What a nanobody needs to hold the Chryseobacterium sorting domain

The target is a T9SS type A sorting domain-containing protein from Chryseobacterium, possibly one domain of it.

Target sequence: MKSGQKLNIAIKNAKRNLKAEIYDMTGQLLTAARGSVEEINKKVNDRMQNLKTGIYIISIYDEDTSLYQSKIIKE

Starting nanobody, the first parent sequence, numbered straight along the chain: QVQLQQSGGGLVQAGGSLRLSCAASGRTSSIKSVGWFRQAPGKEREFVGGIRLPINLLTYADSVRGRFTISRDDAKATVYLQMNSLKPEDTAVYYCATGSTGGSILSEDTYDIWGQGTQVTVSS

Folding the sequences together gives this model.
């Protein structure tokens, strides 16, 4: 069953206080989370499970530095 | 507080190009979105295009997609609207606006501060 697909976000310079944001394609901020790579992966995956089918942008920062940004398709 | 100064409008023949500028001053670090809107005489104001910061997500109205491009110069705290292949239907007062929230860039409600407006006139 594909409804439980999970993201595995790997960040080479992992710190304990990263910021993750999820946006829809209208630019609306849907959630923001902070934590380690492990905590962010859990929080992002938990949030994605509750989102409707669509395209989303996930962005992860260390302070002001963008470490990861990707379009994610939720089916 | 944020202040916006618009420039770059004018009269141009159909098929021509113009670049509008929207320069921000004040607490520019609070800007999370920039939108361009336009209003023709007798019509309601409509969304033209916008950008979600810092992710640089761009969205355009269907009527301008492929002809208009939003760009920015962070050193000048300025956002541009490059308008190419202009049509008489593009004649309007163009407004830039900035928002400090995470609301949709399509919605006027997202934007707190509005520029003074710049007239663009496209002759046939």
């Amino acid at each position: 069953m594909k409804s439980g697909q999970k993201l595995n976000i790997a960040i080479k310079n992992a710190k304990r206080n990263l910021k993750a944001e999820i946006y829809d394609m209208t630019g609306q901020l849907l959630t923001a989370a902070r934590g380690s790579v492990e905590e962010i992966n859990k929080k992002v995956n938990d949030r994605m499970q509750n989102l409707k089918t669509g395209i989303y942008i996930i962005s992860i920062y260390d302070e002001d530095t963008s470490l990861y940004q990707s379009k994610i398709i939720k089916e | 507080q944020v202040q916006l100064q618009q420039s770059g409008g004018g009269l141009v023949q159909a098929g021509g190009s113009l670049r509008l500028s929207c320069a921000a001053s004040g607490r520019t670090s609070s800007i999370k979105s920039v939108g361009w809107f336009r209003q023709a005489p007798g019509k309601e104001r409509e969304f033209v295009g916008g950008i979600r910061l810092p992710i640089n997500l761009l969205t355009y109205a269907d009527s301008v997609r492929g002809r208009f491009t939003i760009s920015r110069d962070d050193a000048k705290a300025t956002v541009y609207l490059q308008m190419n292949s202009l049509k008489p239907e593009d004649t309007a007062v163009y407004y830039c606006a900035t928002g400090s929230t995470g609301g949709s860039i399509l919605s006027e409600d997202t934007y707190d501060i509005w520029g003074q407006g710049t007239q663009v006139t496209v002759s046939s």

Structures and binding outcomes alike are computed here, by modelling each complex and judging its interface, and none has been measured.

Describe how the L106D mutant binds the target compared with the parent sequence.

Prediction: It binds more weakly than the parent sequence, which stays as it is. L106 sits in CDR3 of the binder, where its greasy side chain rests against T26 of the target. With D106 the model gives no pose it can trust, so the new contacts are unknown. A likely reason is that a charged, water-loving side chain is a poor replacement for a greasy one at this contact.

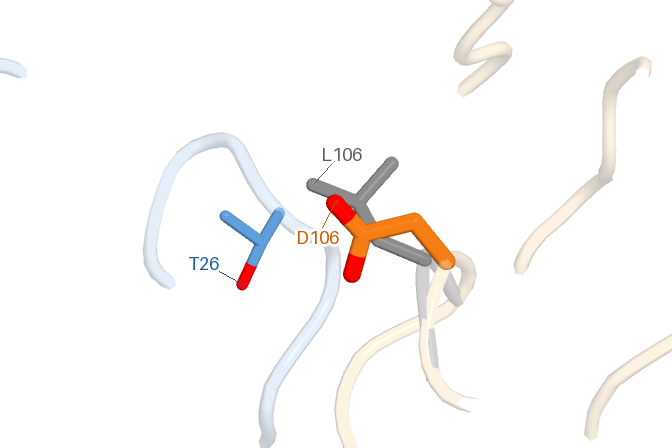
Close-up of L106D, with the old side chain in gray, the new one in orange and the target's T26 in blue. The close-ups each come from a single predicted structure, whose polar contacts are dashed; the discussion ignores those that don't recur across predictions.

Characterise the binding outcome of L57F, a swap in CDR2 of the binder.

Prediction: Roughly unchanged binding, so the parent sequence keeps L57. That leucine packs against M25 and I57 of the target. F57 holds both and also reaches the target's G27, as its larger ring might allow. Elsewhere, though, the binder's R52 no longer packs on G27, and its I55 no longer packs on Q69. These losses may offset the gain.

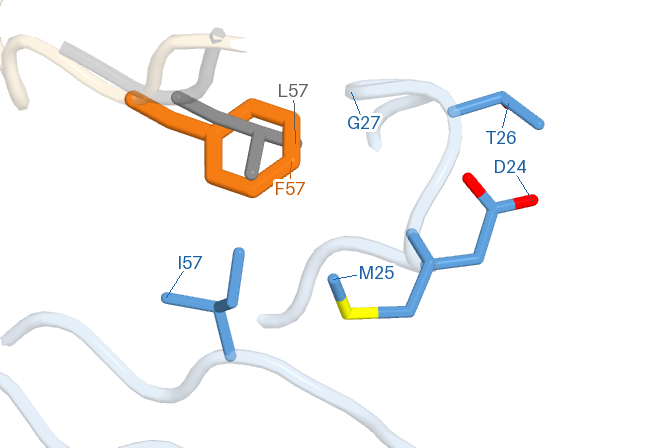
Close-up of L57F beside the target's D24, M25, T26, G27 and I57.

Would the nanobody bind better or worse after the paired swaps P54R, in CDR2, and G102S, in CDR3?

Prediction: Better, and both swaps enter the parent sequence. P54 packs on the target's Y61, and R54 does the same. G102 pairs with L29 of the target through a backbone-to-backbone hydrogen bond. S102 keeps that bond and adds side-chain packing on L29. The extra contact may help, but the swaps arrive together, so neither can be given the credit.

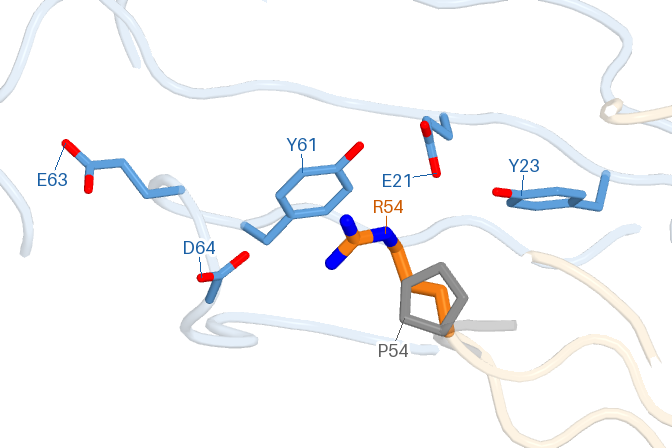
Close-up of P54R beside the target's E21, Y23, Y61, E63 and D64.

Describe how the L57F mutant binds the target compared with the parent sequence, now that the parent carries R54 and S102.

Prediction: It binds more tightly than the parent sequence, and F57 is carried forward. L57 packs on the target's M25 and I57, while F57 covers those two plus T26 and G27. In the same model the binder's R54 packs on E21 of the target and forms a salt bridge with it, though it also lies near the like-charged K19. R52 loses its packing on G27. The broader aromatic surface probably helps, but why this swap gains here and not in the original background is not settled by the contacts.

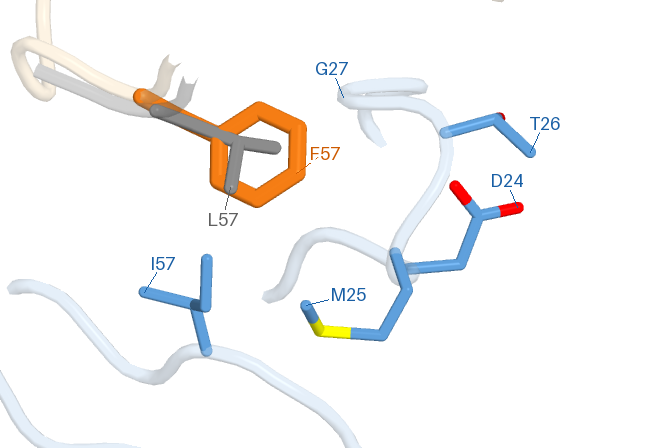
Close-up of L57F in the updated parent sequence, beside the target's D24, M25, T26, G27 and I57.

Characterise the binding outcome of the double mutant R54Y, in CDR2, and I105L, in CDR3.

Prediction: Impaired binding, so the parent sequence keeps R54 and I105. R54 packs on the target's E21 and Y61, bridges to E21 by charge, and makes a hydrogen bond to Y61 through its own backbone. Y54 still packs on Y61, and its side chain bonds to the backbone of E63, but the link to E21 is gone. L105 keeps the backbone pairing with T26 that I105 has, and adds packing on G27. Losing the charge pair with E21 is a plausible cause, though two swaps at once leave the blame open.

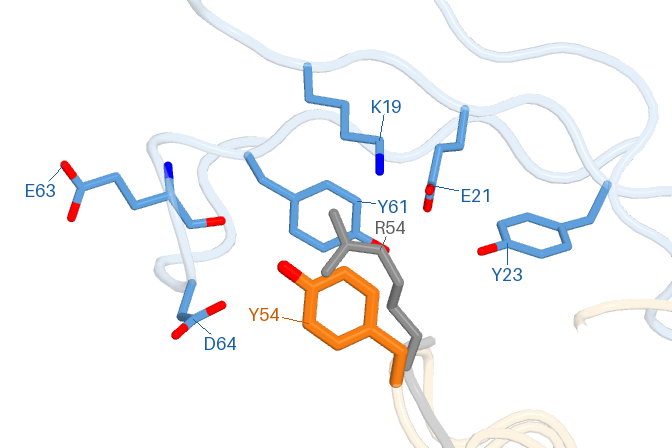
Close-up of R54Y beside the target's K19, E21, Y23, Y61, E63 and D64.

Would the nanobody bind better or worse after R52G, in CDR2?

Prediction: Worse, and by a wide margin, so R52 stays. R52 packs on the target's Y23, and its side chain hydrogen-bonds to the backbone of G27. The model offers no reliable placement for G52, so its contacts can't be described. Glycine has no side chain with which to do either job, which probably explains the drop.

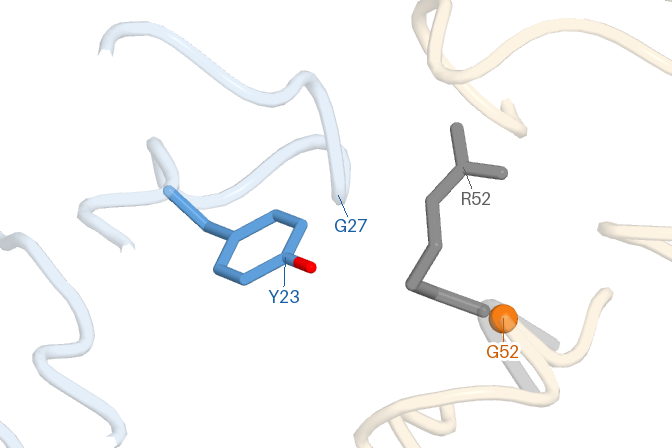
Close-up of R52G beside the target's Y23 and G27.

Describe how the double mutant I55P and F57Y, both in CDR2, binds the target compared with the parent sequence.

Prediction: It binds far more weakly than the parent sequence, which is kept. I55 packs on Y23, I57 and Q69 of the target, and its backbone bonds to Q69. P55 retains that bond and the Y23 contact but loses packing on I57 and Q69. Y57 holds M25, G27 and I57, gives up T26, and gains a side-chain hydrogen bond to the backbone of M25. Nearby, R54 drops its packing on E21 and its backbone bond to Y61, while picking up contacts with E63 and D64. The lost greasy packing at 55 may matter most, but this pair alone can't show it.

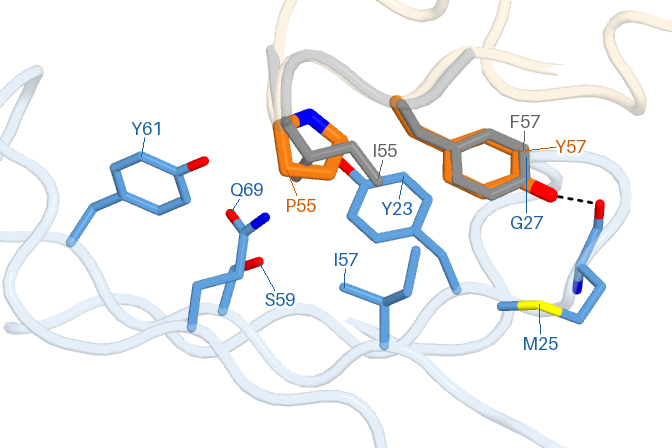
Close-up of I55P and F57Y beside the target's Y23, M25, G27, I57, S59, Y61 and Q69.

Characterise the binding outcome of I55P made alone.

Prediction: Strongly impaired binding, and I55 remains in the parent sequence. P55 again keeps Y23 and the backbone bond to Q69 while losing the packing on I57 and Q69. R54 trades its salt bridge with the target's E21 for one with D64, and R52 gains packing on G27. So this swap is enough for a large predicted loss without any change at 57. The likeliest reason is that the smaller proline side chain covers less of the greasy surface around I57.

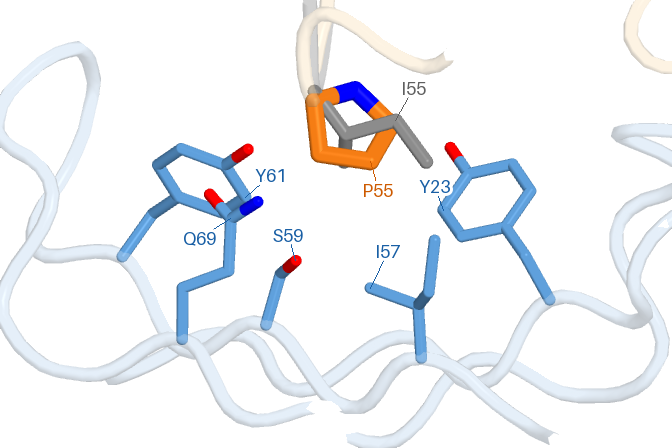
Close-up of I55P beside the target's Y23, I57, S59, Y61 and Q69.

Would the nanobody bind better or worse after R54W, in CDR2?

Prediction: Worse, apparently, so R54 stays. The arginine packs on the target's E21 and Y61 and forms a salt bridge with E21. W54 packs on Y61 and D64 and makes a hydrogen bond to E21. It is large and aromatic but uncharged, so the probable cost is the charge pairing with E21.

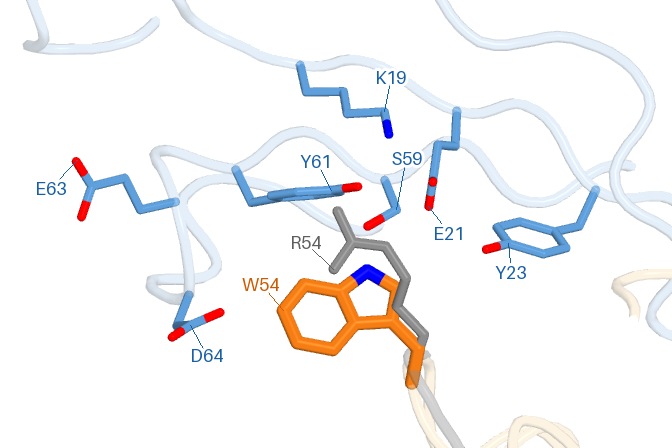
Close-up of R54W beside the target's K19, E21, Y23, S59, Y61, E63 and D64.

Describe how the I105N mutant, changed in CDR3, binds the target compared with the parent sequence.

Prediction: It binds far more weakly than the parent sequence, which keeps I105. Isoleucine's listed contact is a backbone-to-backbone hydrogen bond with the target's T26. N105 keeps it and even packs on T26. Away from the swap, R54 loses its packing on E21 and its salt bridge there. The local contacts alone don't account for so large a drop, but a polar side chain may suit this spot less well than a greasy one.

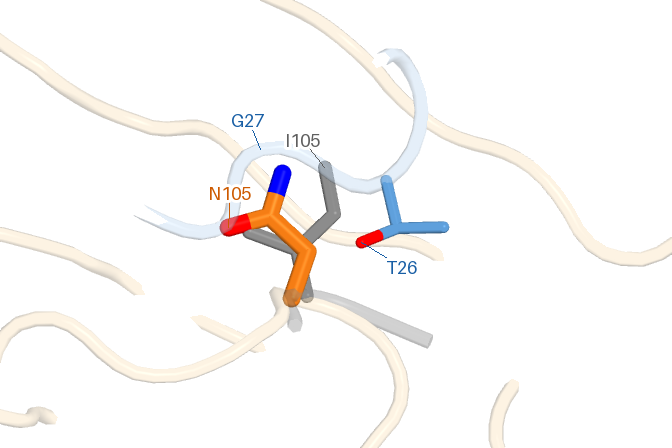
Close-up of I105N beside the target's T26 and G27.

Characterise the binding outcome of R52I, in CDR2.

Prediction: Impaired binding, and R52 is retained. I52 still packs on the target's Y23 and adds G27, but the arginine's side-chain hydrogen bond to the backbone of G27 disappears. R54 also gives up its packing on E21 and its backbone bond to Y61. Isoleucine can supply greasy contact but no side-chain hydrogen bond, which is the likely shortfall.

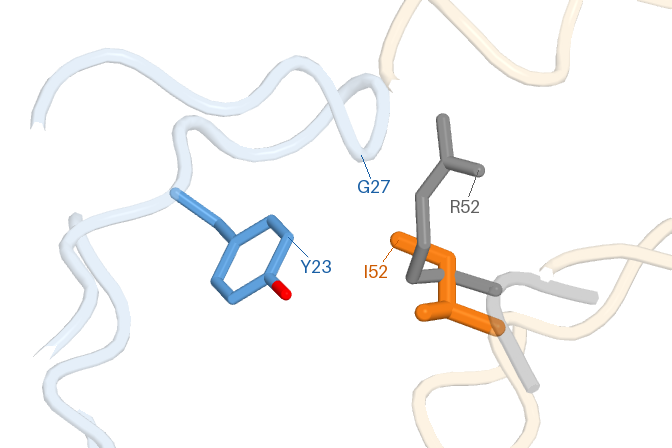
Close-up of R52I beside the target's Y23 and G27.

Would the nanobody bind better or worse after S104L, in CDR3?

Prediction: Much worse, so S104 stays in the parent sequence. The serine is small and polar, and it hydrogen-bonds to T26 of the target. For L104 the modelled position is too uncertain to read any contacts from. Leucine's side chain can't make a hydrogen bond, and that is a reasonable explanation for the loss.

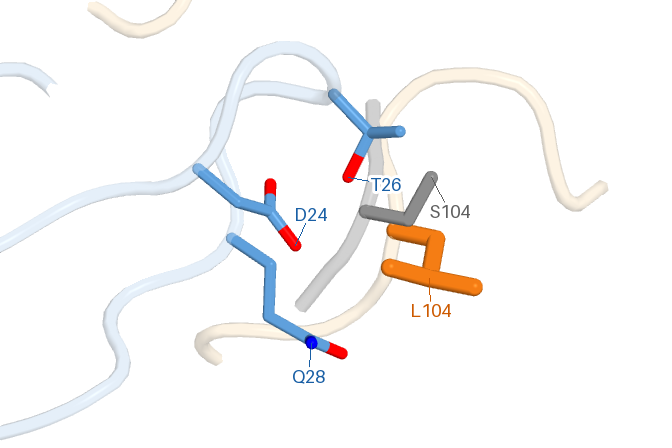
Close-up of S104L, with the variant laid onto the earlier design's pose, beside the target's D24, T26 and Q28.

Describe how the I105L mutant, with this CDR3 swap made alone, binds the target compared with the parent sequence.

Prediction: It binds more tightly than the parent sequence, and L105 is carried forward. I105 pairs with the target's T26 through the backbone. L105 keeps that pairing and packs its side chain on T26 and G27, while F57 gives up its own contact with T26. The added greasy packing probably helps. This result also suggests that R54Y, not I105L, was the costly half of the earlier double mutant.

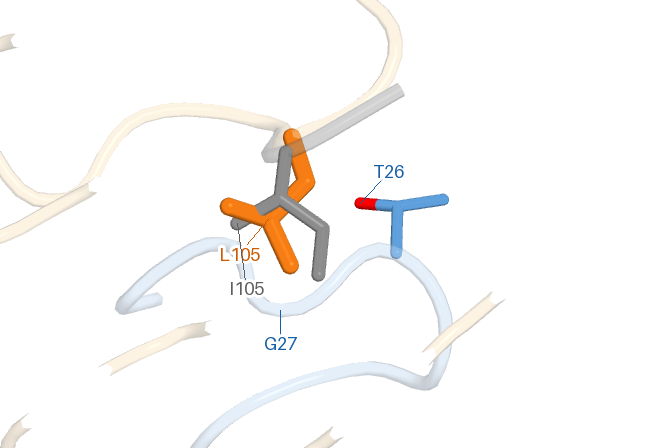
Close-up of I105L beside the target's T26 and G27.

Characterise the binding outcome of the double mutant R52S and F57Y, both in CDR2.

Prediction: Impaired binding, so the parent sequence keeps R52 and F57. R52 packs on the target's Y23 and bonds to the backbone of G27, whereas S52 has no lasting contact with the target. Y57 keeps the packing of F57 on M25, G27 and I57, and adds a side-chain hydrogen bond to the backbone of M25. I55 loses its hold on I57. The short serine probably can't do the work of the arginine, though the share due to each swap is unresolved.

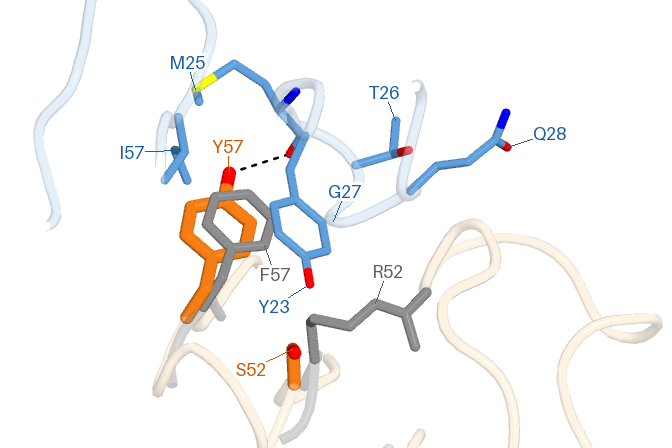
Close-up of F57Y and R52S beside the target's Y23, M25, T26, G27, Q28 and I57.

Would the nanobody bind better or worse after R54S, in CDR2?

Prediction: Worse, so R54 is kept. The arginine's packing on the target's E21 and Y61, its salt bridge with E21 and its backbone bond to Y61 all go. S54 offers a single hydrogen bond to Y23 instead. A small, uncharged side chain can't replace the charge pair with E21, which is the likely reason.

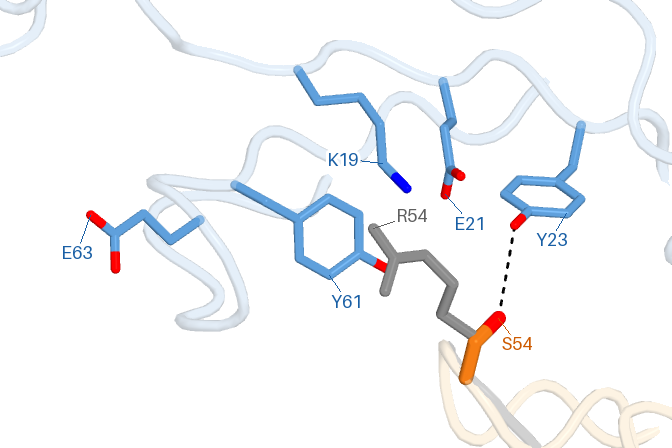
Close-up of R54S beside the target's K19, E21, Y23, Y61 and E63.

Describe how the double mutant I55P, in CDR2, and S102A, in CDR3, binds the target compared with the parent sequence.

Prediction: It binds far more weakly than the parent sequence, which is unchanged. P55 keeps only the packing on the target's Y23, losing I57, Q69 and the backbone bond to Q69. A102 matches S102, with the same backbone pairing and packing on L29. R54 again swaps its salt bridge from E21 to D64. The loss fits what I55P did alone in the earlier parent, but the effect of S102A can't be separated.

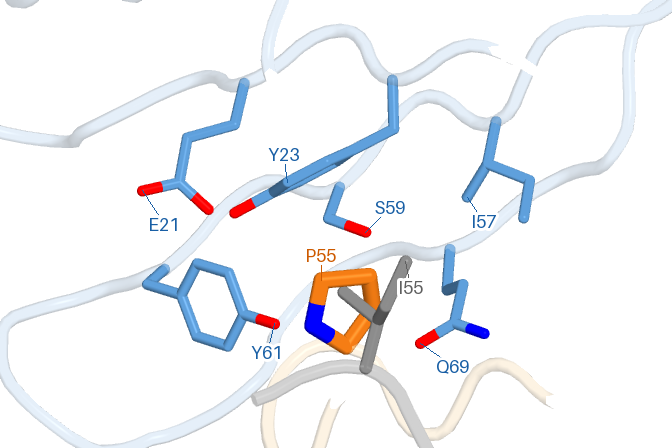
Close-up of I55P beside the target's E21, Y23, I57, S59, Y61 and Q69.

Characterise the binding outcome of S104I, in CDR3.

Prediction: Severely impaired binding, and S104 stays. The serine's hydrogen bond to the target's T26 is the contact at stake, and the model can't settle where I104 goes. As with leucine, a greasy side chain that can't hydrogen-bond is probably unsuited to this position.

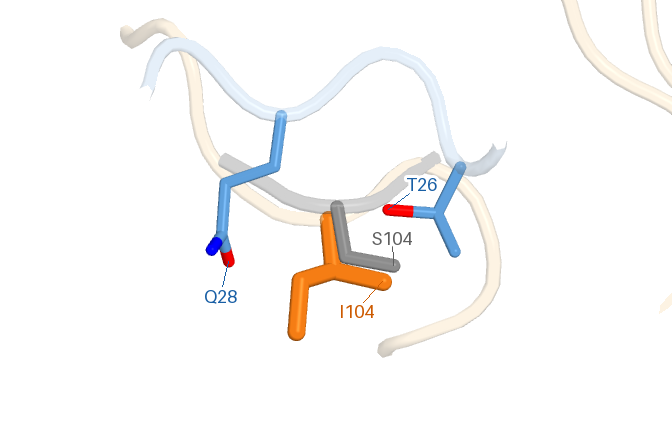
Close-up of S104I, with the variant laid onto the earlier design's pose, beside the target's T26 and Q28.

Would the nanobody bind better or worse after S104N, in CDR3?

Prediction: Neither, it should be similar, so the parent sequence keeps S104. The serine's hydrogen bond to the target's T26 gives way to packing by N104 on the same residue. Asparagine is larger than serine but still polar, which may be why it is tolerated.

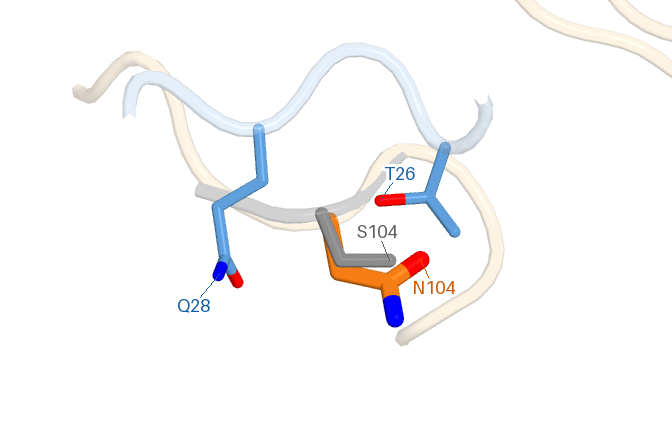
Close-up of S104N beside the target's T26 and Q28.

Describe how the double mutant R54T, in CDR2, and S102T, in CDR3, binds the target compared with the parent sequence.

Prediction: It binds more weakly than the parent sequence, which stands. T54 makes only slight contact with the target's Y23 and Y61, and the arginine's salt bridge with E21 is lost. T102 preserves both the backbone pairing and the packing on L29 that S102 has. Loss of the charge at 54 is the likelier cause, but the pair doesn't isolate it.

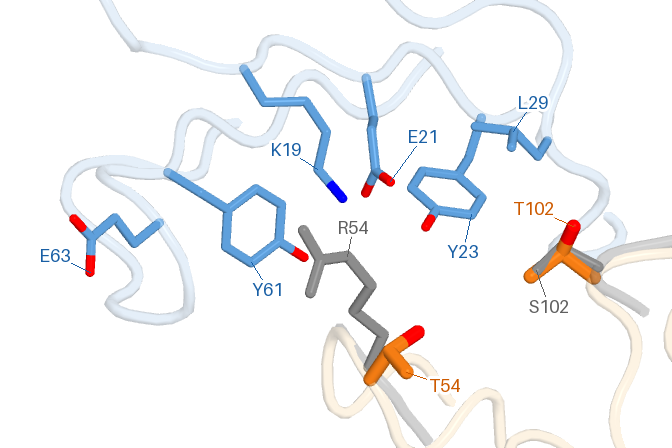
Close-up of R54T and S102T beside the target's K19, E21, Y23, L29, Y61 and E63.

Which sequence is the overall best? It is the parent sequence that includes I105L. It differs from the starting nanobody by P54R, L57F, G102S and I105L, and is predicted to bind far better.

Final sequence: QVQLQQSGGGLVQAGGSLRLSCAASGRTSSIKSVGWFRQAPGKEREFVGGIRLRINFLTYADSVRGRFTISRDDAKATVYLQMNSLKPEDTAVYYCATGSTSGSLLSEDTYDIWGQGTQVTVSS

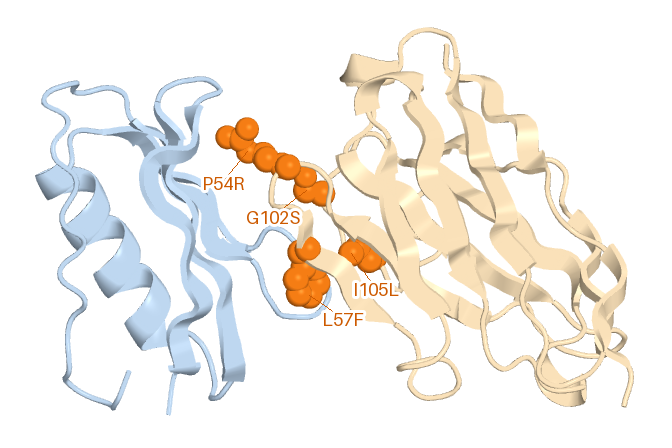
The whole final complex, with the target in pale blue, the binder in pale orange and the side chains that differ from the start as orange spheres.

What does this target want from a binder? The predictions favor a CDR2 that mixes charge with greasy bulk. Position 52 wants an arginine, which packs on the target's Y23 and bonds to the backbone of G27; glycine and isoleucine both lose out, and serine did so alongside another swap. Position 54 also favors arginine, placed to pair with E21. Tryptophan and serine are predicted to be weaker there, as are tyrosine and threonine, each tested with a second swap. Position 55 needs a greasy side chain that covers I57, and proline is the swap to avoid. Position 57 suits phenylalanine against M25, G27 and I57, although its benefit depended on the background, and tyrosine was never tested alone.

In CDR3, position 105 favors leucine over isoleucine, and asparagine is expected to cost a great deal. Position 104 should stay small or at least polar: serine and asparagine look equivalent, while leucine and isoleucine are strongly disfavored. Position 106 prefers leucine to the charged aspartate, the only alternative tried. At position 102, serine, alanine and threonine all keep the contacts with L29, but each arrived with another swap, so its best residue remains open.